Redesigning a small protein binder for an aminoglycoside phosphotransferase domain, one round at a time

The target is an aminoglycoside phosphotransferase domain-containing protein from Bacillota, possibly a single domain of it: MTEVEGAFACDPSFNSDMPRLVRLLAEGLRMIHSIDIKECPFDCRLEIKLKEAEYRVKNGLVDEDNFDHIRQGMKDVEVLEELYKLKPADEDLVFTHGDYCLPNIFINNGKLSGFIDWGRGGVADRYQDLALAARSFEHNFDAKWVPLLFKEYGIENIDYSKVEYYKLLDELF
The starting binder is a minibinder of 83 residues: MDAAKAIVKTLDLDELREEISGYFDEEETDEILERYERLREIARERSRERGEDSDKHMFVFINDDTLFLVFEEGDKVYVYVVR

Here is the predicted structure of the unmutated complex.
């Protein structure tokens, strides 16, 4: 039996070569987002996600104490109202991880090795993953790496309204 | 990277090994299955710690240019191959 070695992408040891880590994570996003969504059984479009958010709000399942600092003091119903108000007109659909955060990404021998915690995986706007990846870099390392992440992914003109929208959506999950 | 094909099956480890062995040699298949079992256990433990009762998990295995996505939902397993 071969022992499994490696670390999740949030491991501080990756500070020694952040450009390499960013490139690996962008590669992972491109690989996942290139999966053919024809006949995919996992529907995670905003209509579905917002209904799930409504359920969580109605049933007291939202942890308002975990809201991002800039939203401290807001109520989950206010967040939900904002999500309907700001709902994007279009979704750029790909297969998404749904929770593309550094702790969910396993790296072994300097290569992507696995992804876990796909409970929210499925067809959704690519910004579902891009927004959470960006937030995860800020939380685990430094936001200065986010422009490089988007560049390595292949986006030159970042849609910041979508980045903020999907971060807001995640507050209710 | 080519479009993934969806393969929908109910798999146990022997069935998963059979599917993977079509793409990898014996040593590679053993390494992939060992990693699958390890990451699966980590993912399930994290879900329990968060109080989430989701039985929907996915694992990705990368060997050279081939990516396997294994989706678990209840007792169903979906396998996608990306080349």
């Amino acid at each position: 039996m071969t022992e499994v070695e490696g670390a999740f992408a949030c491991d501080p040891s990756f500070n020694s070569d952040m450009p390499r880590l960013v490139r690996l994570l962008a590669e992972g996003l491109r690989m996942i987002h290139s999966i053919d969504i024809k006949e995919c059984p996992f529907d995670c479009r905003l209509e579905i996600k917002l209904k799930e958010a409504e359920y969580r709000v109605k049933n007291g399942l939202v942890d308002e104490d975990n809201f991002d600092h800039i939203r401290q003091g807001m109520k989950d119903v206010e967040v939900l109202e904002e999500l309907y108000k700001l709902k994007p007109a279009d979704e750029d659909l790909v297969f998404t991880h749904g929770d593309y955060c550094l702790p969910n990404i396993f790296i072994n021998n300097g290569k992507l090795s696995g992804f876990i915690d796909w409970g929210r995986g499925g067809v959704a706007d690519r910004y579902q993953d891009l927004a959470l990846a960006a937030r995860s870099f800020e939380h685990n390392f430094d936001a200065k790496w986010v422009p490089l992440l988007f560049k390595e992914y292949g986006i030159e003109n970042i849609d910041y309204s979508k980045v903020e929208y999907y971060k807001l959506l995640d507050e209710l999950f | 990277m080519d479009a993934a094909k969806a393969i929908v099956k109910t798999l146990d480890l022997d069935e998963l090994r059979e599917e993977i062995s079509g793409y990898f040699d014996e040593e590679e298949t053993d390494e992939i299955l060992e990693r699958y079992e390890r990451l699966r256990e980590i993912a399930r433990e994290r879900s329990r710690e968060r109080g989430e009762d989701s039985d929907k998990h996915m694992f990705v295995f990368i060997n050279d240019d081939t990516l396997f996505l294994v989706f678990e939902e209840g007792d169903k397993v979906y396998v996608y191959v990306v080349r």

Enzymes of this family are best known for inactivating aminoglycoside antibiotics by adding a phosphate to them. Every structure and every binding effect I describe is computed, and only experiments could confirm them.

Let's look at the site first. The binder offers two surfaces, its second helix and a three-stranded sheet. On the helix, Leu39, Ile42, Ala43 and Arg46 face a greasy patch of the target made by Phe8, Phe106 and Ile116, and Arg50 forms a salt bridge with the target's Asp117. On the sheet, Met58 and Val60 lie against the target's Trp118, while Ile62, Leu67 and Leu69 face its Met31 and Ile35. So the target shows mostly hydrophobic and aromatic side chains, with a negative charge at one edge. In each round, replacements are made on the best design so far, which I call the reference.

We begin with two replacements, D2G and E52K. Asp2 sits in the N-terminal loop and Glu52 in another loop, and neither has a steady contact with the target. Should the binder carry both, its affinity for the target is predicted to hold steady, so the reference stays as it is. Gly2 still touches nothing, and Lys52 only grazes the target's Phe173. Elsewhere, the binder's Lys56 loses its hydrogen bond to the backbone of the target's Gly121. Reversing the charge at 52 probably matters little because nothing on the target is close enough to respond strongly.

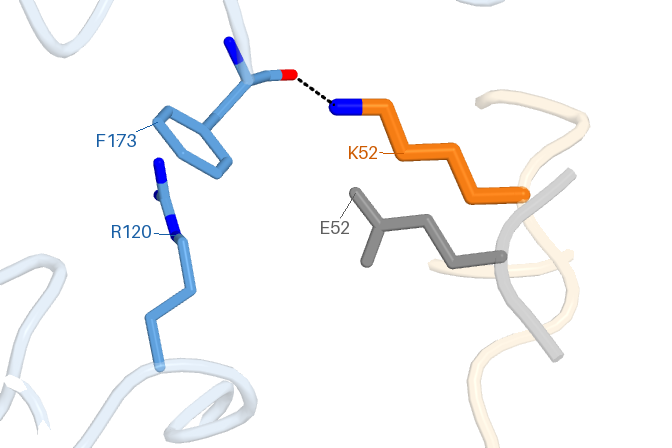
E52K in close-up, with the old side chain in gray, the new one in orange, and the target's Arg120 and Phe173 in blue. Only one of the repeated predictions is pictured each time, with dashes for its possible hydrogen bonds; a bond that most other predictions lack is treated as absent in the text.

The next replacement is A43L. Ala43 lies on the second helix, where its small side chain rests against the target's Ile116. The A43L variant is built from the reference, and toward the target it is predicted to be the weaker binder. It is not carried forward. The model no longer settles on a reliable placement for the complex, so there are no new contacts to read. Leucine is as greasy as this patch, so the likely problem is size: the helix may sit too near the target here for a larger side chain.

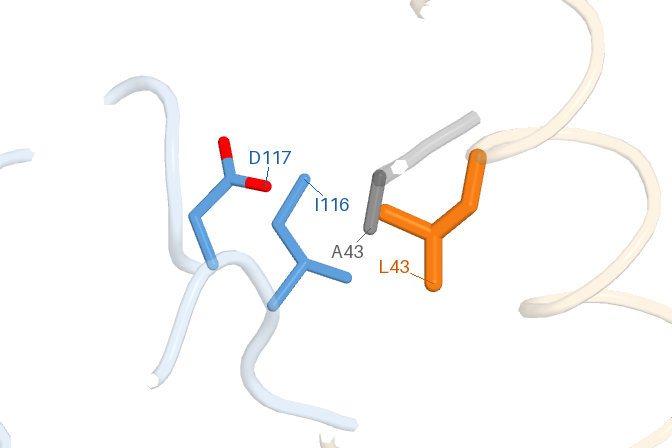
A43L in close-up, beside the target's Ile116 and Asp117.

Now back to position 52, this time with E52Y. The reference still has Glu52 there, without a steady partner. E52Y leaves the binder, by prediction, an equally good one, and the reference is unchanged. The placement of this complex is uncertain, so the contacts can't tell us what the tyrosine does.

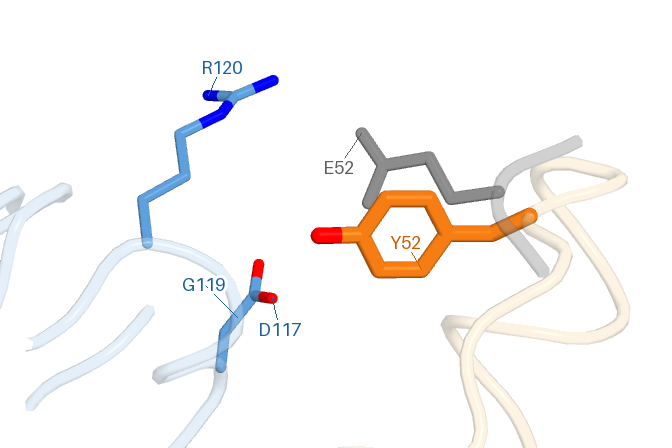
E52Y in close-up, near the target's Asp117, Gly119 and Arg120.

Here two replacements come together, M1K and F61W. Met1, at the start of the chain, rests on the target's Met31 and Ser34. Phe61, on the first strand, just brushes the target's Ser113. With both introduced, the predicted affinity of the binder for the target holds steady, and neither is kept. Lys1 loses the contacts that methionine had, and Trp61 touches Ser113 as lightly as phenylalanine did. The contact made by Met1 may be worth little, though a small effect of one replacement could be hiding one from the other.

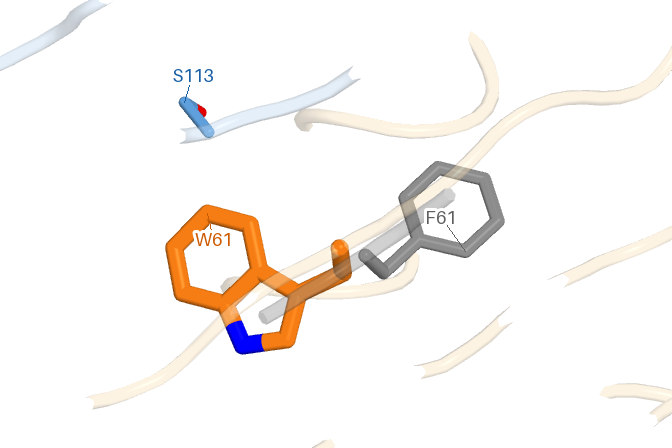
F61W in close-up, with the target's Ser113.

Consider A3F together with Y80F. Ala3, in the N-terminal loop, lightly touches the target's Ser34 and Asp36. Tyr80, on the third strand, sits against the target's Ile35. Relative to the reference, the affinity of this binder is predicted to be neither raised nor lowered, and the reference stays. Phe3 gains a good deal of contact, reaching the target's Ile35, Cys40, Pro41 and Phe95, while Phe80 now meets Phe42 instead of Ile35. In exchange, Ala4 lets go of Ile35, and Lys56 loses both Phe42 and its hydrogen bond to the backbone of Gly121. The new greasy contacts are perhaps paid for by the old ones.

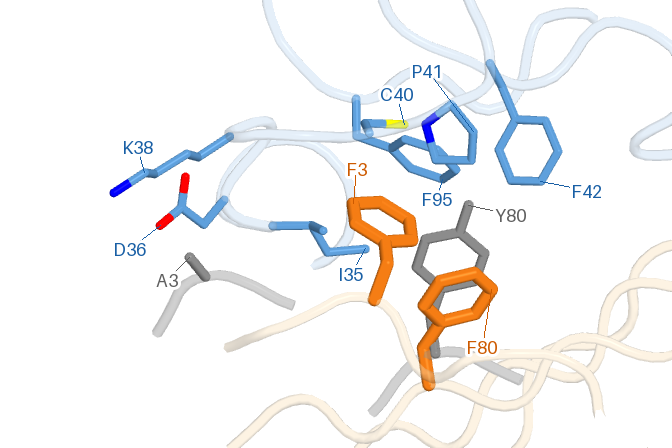
A3F and Y80F in close-up, with the old binder laid onto the new pose and the target's Ile35, Asp36, Lys38, Cys40, Pro41, Phe42 and Phe95 drawn.

We return to the helix with A43S, paired with F71Q on the second strand. Ala43 touches the target's Ile116, and Phe71 lies against its Phe42 and Phe95. Should the binder carry this pair, its affinity is expected to stay level, and the reference remains. Ser43 now hydrogen-bonds to the target's Asp117, and Gln71 keeps Phe42 but gives up Phe95. Arg46 gains a hydrogen bond to Asn104, while Lys56 loses its contacts with Gly119 and Gly121. Serine is nearly as small as alanine, which may be why it is tolerated at 43, but the pairing leaves the separate effects unknown.

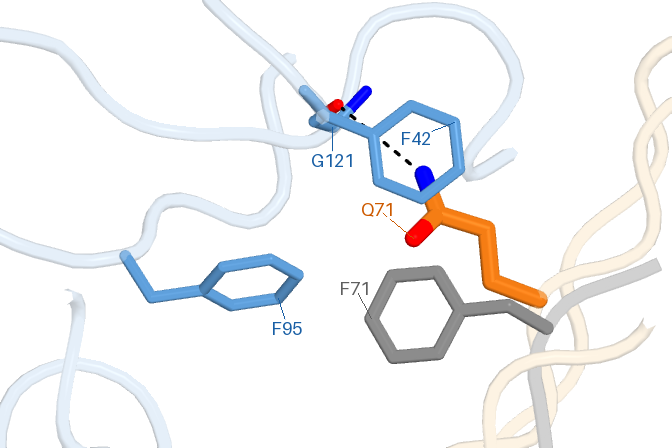
F71Q in close-up, with the target's Phe42, Phe95 and Gly121.

The next replacement is E34A. Glu34, on the second helix, only grazes the target's Thr2 and Val4. The E34A variant is built from the reference, and toward the target it is predicted to be neither stronger nor weaker. The reference stands. Ala34 has no steady contact, and two distant ones also go: Lys56 with the backbone of Gly121, and Tyr78 with Pro41. A charged side chain that makes so little contact probably contributes little.

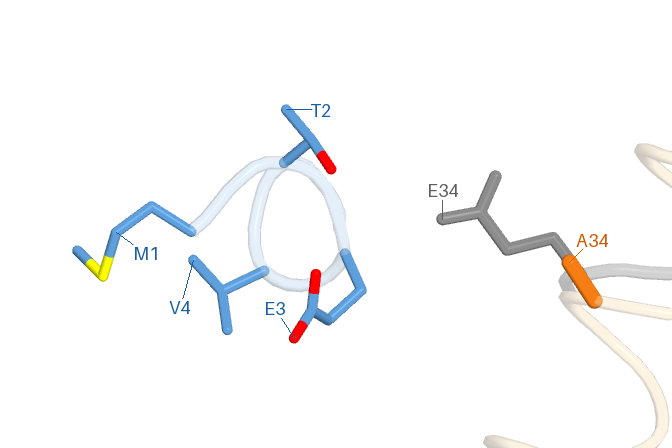
E34A in close-up, near the target's Met1, Thr2, Glu3 and Val4.

One helical turn along, we try R38M. Arg38 lightly touches the target's Val4. R38M leaves the binder a stronger one, according to the prediction, and it becomes the new reference. Met38 now lies against both Val4 and Phe106. Arg46 gains a hydrogen bond to Asn104 but loses Phe8, and Lys56 loses Phe42 and Gly119. The likely reason is polarity: an uncharged, greasy side chain suits Val4 and Phe106 better than a charged one.

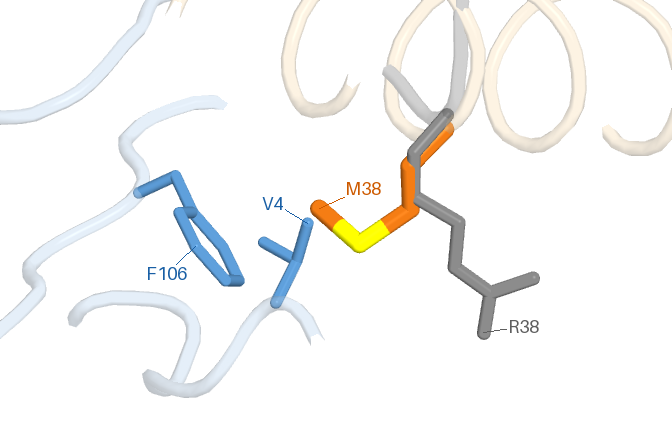
R38M in close-up, with the target's Val4 and Phe106.

On the first strand, the replacement is I62F. Ile62 sits against the target's Met31 and Leu112. With I62F introduced, the affinity of the binder for the target is predicted to hold steady, and the reference keeps its isoleucine. Phe62 holds both contacts and adds Ser113 and Phe115. Isoleucine may already fill the space well enough that the extra contact brings no clear benefit.

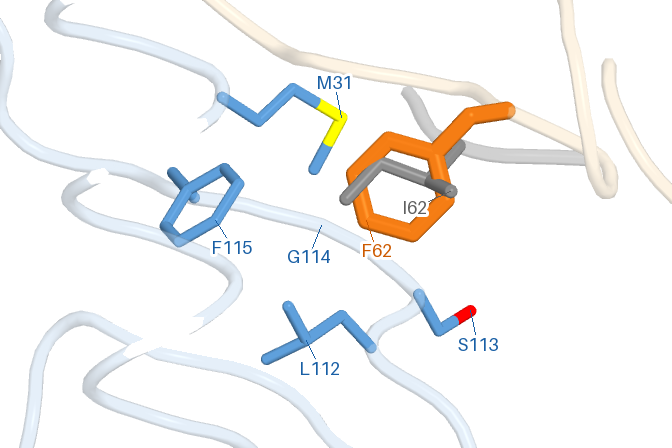
I62F in close-up, with the target's Met31, Leu112, Ser113, Gly114 and Phe115.

Consider R46S with L67E. In the reference, Arg46 is the busiest residue on the helix. It hydrogen-bonds to the backbone of the target's Pro103 and to Asn104, rests against Ile116, and forms a salt bridge with Asp117. Leu67, on the second strand, sits against Met31. Relative to the reference, the affinity of this binder is predicted to be lowered, and by a large margin. Neither replacement is kept, and the model finds no reliable placement for the complex. Serine is too short and has no charge to replace the arginine, and glutamate puts a charge where a greasy side chain met Met31. Either could do harm, and this round can't divide the blame.

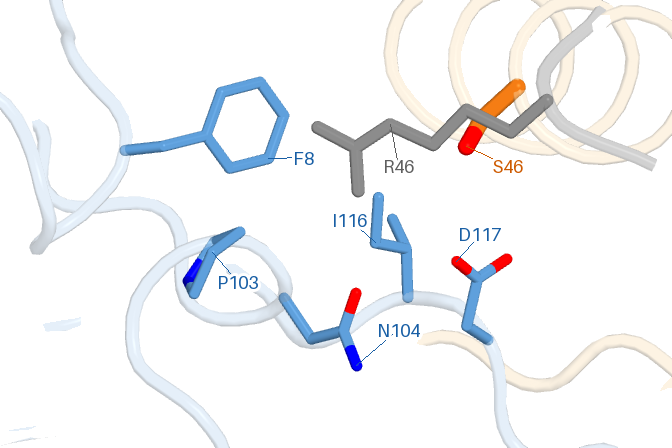
R46S in close-up, with the target's Phe8, Pro103, Asn104, Ile116 and Asp117.

The next pair is L39I and M58K. Leu39, on the helix, touches the target's Phe8, Phe106 and Ile116. Met58, on the first strand, lies against Trp118 and also hydrogen-bonds to it through its own backbone. Should the binder carry both, its affinity for the target is predicted to rise by a large margin, and the pair enters the reference. The whole binder shifts on the target. Ile39 now meets Phe106, Ser113 and Gly114. Lys58 lies against Trp118 and Gly119, and its backbone pairs with the backbones of Asp117 and Trp118. Phe59 adds a backbone hydrogen bond to Trp118, Ile42 gains Phe106, and Ile62 gains Ser113. Among the losses are Arg35's hydrogen bond to Ser113 and Met38's contact with Phe106. The better fit between the strands may explain the gain, but the two replacements can't be told apart.

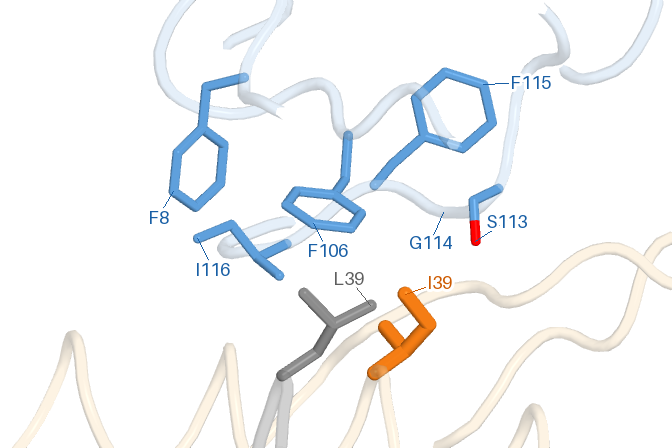
L39I in close-up, with the target's Phe8, Phe106, Ser113, Gly114, Phe115 and Ile116.

Now R35E and V60A. Since the shift, Arg35 on the helix has no steady contact. Val60, on the first strand, rests against the target's Phe115 and pairs with it backbone to backbone. This variant is built from the reference, and toward the target it is predicted to be the stronger binder. Both replacements are carried forward. Glu35 just brushes Ser113, and Ala60 keeps the backbone pairing and the contact with Phe115. Leu67 gains Phe115, while Ile62 loses its contact with Ser113. The smaller side chain at 60 may make room for Leu67, though Glu35 could equally be responsible.

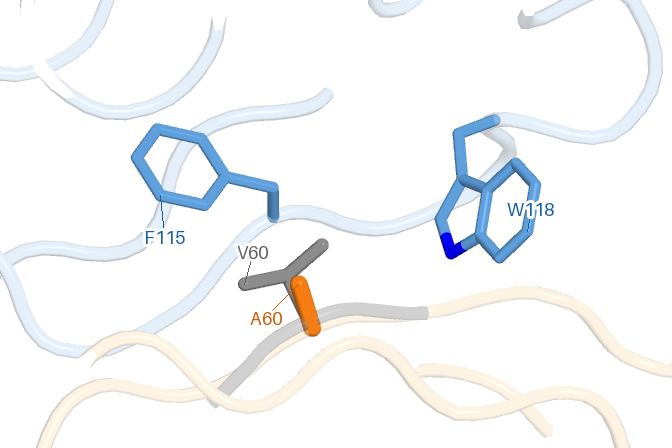
V60A in close-up, with the target's Phe115 and Trp118.

Two conservative replacements follow on the helix, I42L and R50K. Ile42 touches the target's Phe8, Phe106 and Ile116, and Arg50 holds its salt bridge with Asp117. Together, I42L and R50K leave the binder an equally good one, by prediction, and the reference is unchanged. Leu42 keeps the two phenylalanines but loses Ile116, and Lys50 keeps the salt bridge. Glu35 gains a hydrogen bond to Ser113, and the binder's Asp65 no longer sits close to the target's Glu27, which has the same charge. The steady result fits the chemistry, since each position keeps its character.

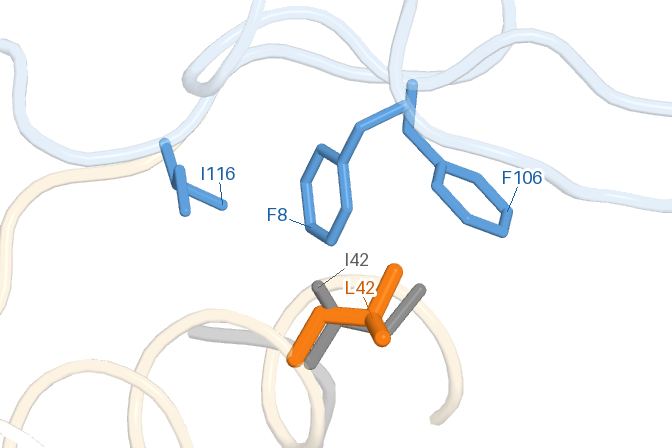
I42L in close-up, with the target's Phe8, Phe106 and Ile116.

The next pair is A3L and I62V. Ala3 has no steady contact in the reference. Ile62 sits against the target's Met31, Leu112 and Phe115, and its backbone pairs with that of Ser113. With both introduced, the predicted affinity of the binder holds steady, and neither is kept. Leu3 reaches Pro41. Val62 keeps Met31 and the backbone pairing but loses Leu112 and Phe115. Glu35 gains a hydrogen bond to Ser113, and Ile42 loses Ile116. Valine's smaller size accounts for the lost contacts, which seem to cost little.

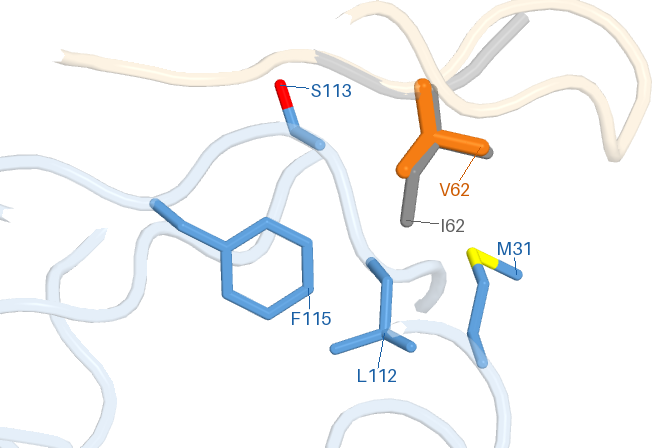
I62V in close-up, with the target's Met31, Leu112, Ser113 and Phe115.

Consider A3L by itself, starting again from an Ala3 that holds nothing steadily. Relative to the reference, the affinity of this binder is predicted to be neither raised nor lowered, and alanine stays. Leu3 only skims the target's Asp36. A greasy side chain with so little to rest on has little to offer.

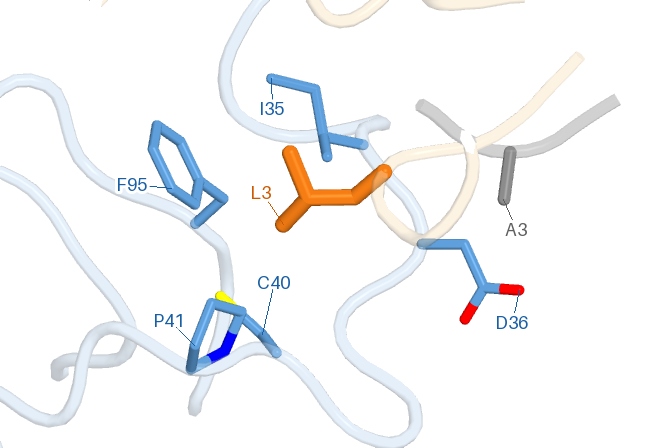
A3L in close-up, with the old binder laid onto the new pose and the target's Ile35, Asp36, Cys40, Pro41 and Phe95 drawn.

I42L also gets a round alone. Ile42 still touches the target's Phe8, Phe106 and Ile116. Should the binder carry I42L, its affinity is predicted to stay where it is, and the reference keeps isoleucine. Leu42 again holds the phenylalanines and loses Ile116, and Ile39 lets go of Ser113. The two side chains are equal in size and greasiness, so a near tie is no surprise.

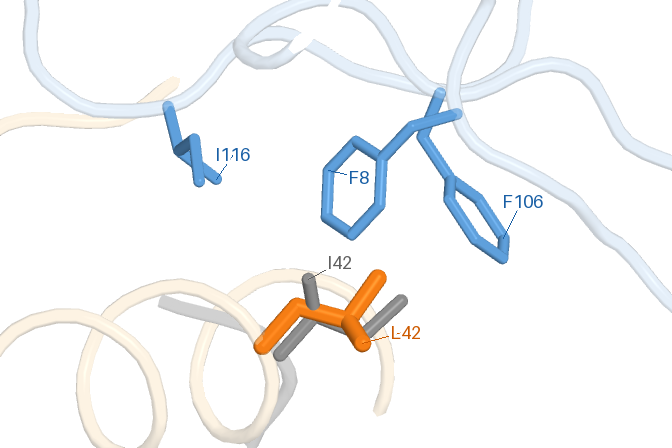
I42L in close-up, with the target's Phe8, Phe106 and Ile116.

That closes the rounds. The best design carries R35E, R38M, L39I, M58K and V60A, and it is predicted to bind far more strongly than the starting binder: MDAAKAIVKTLDLDELREEISGYFDEEETDEILEEYEMIREIARERSRERGEDSDKHKFAFINDDTLFLVFEEGDKVYVYVVR

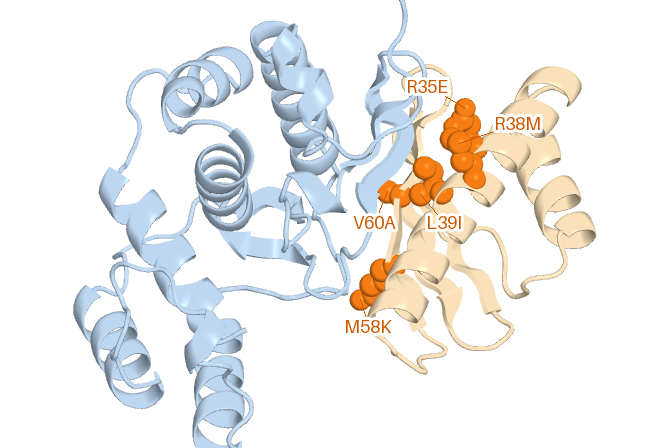
The whole final complex, with the target in pale blue, the binder in pale orange, and the side chains that differ from the start as orange spheres.

So what does this target want from a binder, as far as the predictions go? On the helix, they favor greasy side chains at 38, 39 and 42, facing Phe106 and its neighbors. Methionine at 38 is the clearest lesson, because it was tested alone. At 42, isoleucine and leucine serve equally well. Position 43 wants something small: alanine works, serine appears tolerated, and leucine is predicted to weaken binding.

Next come the charges. Arg46 reaches Pro103, Asn104, Ile116 and Asp117, and it looks worth protecting, although its one replacement came together with L67E. Position 50 calls for a positive charge opposite Asp117, and lysine seems to serve as well as arginine.

On the sheet, the backbones of residues 58, 60 and 62 pair with the target's strand and the loop after it. Lysine at 58 and alanine at 60 belong to successful pairs, so their own shares remain unknown. Position 62 accepts isoleucine or phenylalanine, and probably valine. Leu67 and Leu69 face a greasy surface that includes Ile35, and the predictions give reason to be wary of a charge at 67.

Finally, what to avoid: bulk at 43, and effort spent at the edges. Replacements at 1, 2, 3, 34, 52 and 61 bring no predicted gain, even where they add contacts. One question stays open. Asp65 sits near the target's Glu27, two like charges together, and no round replaces it.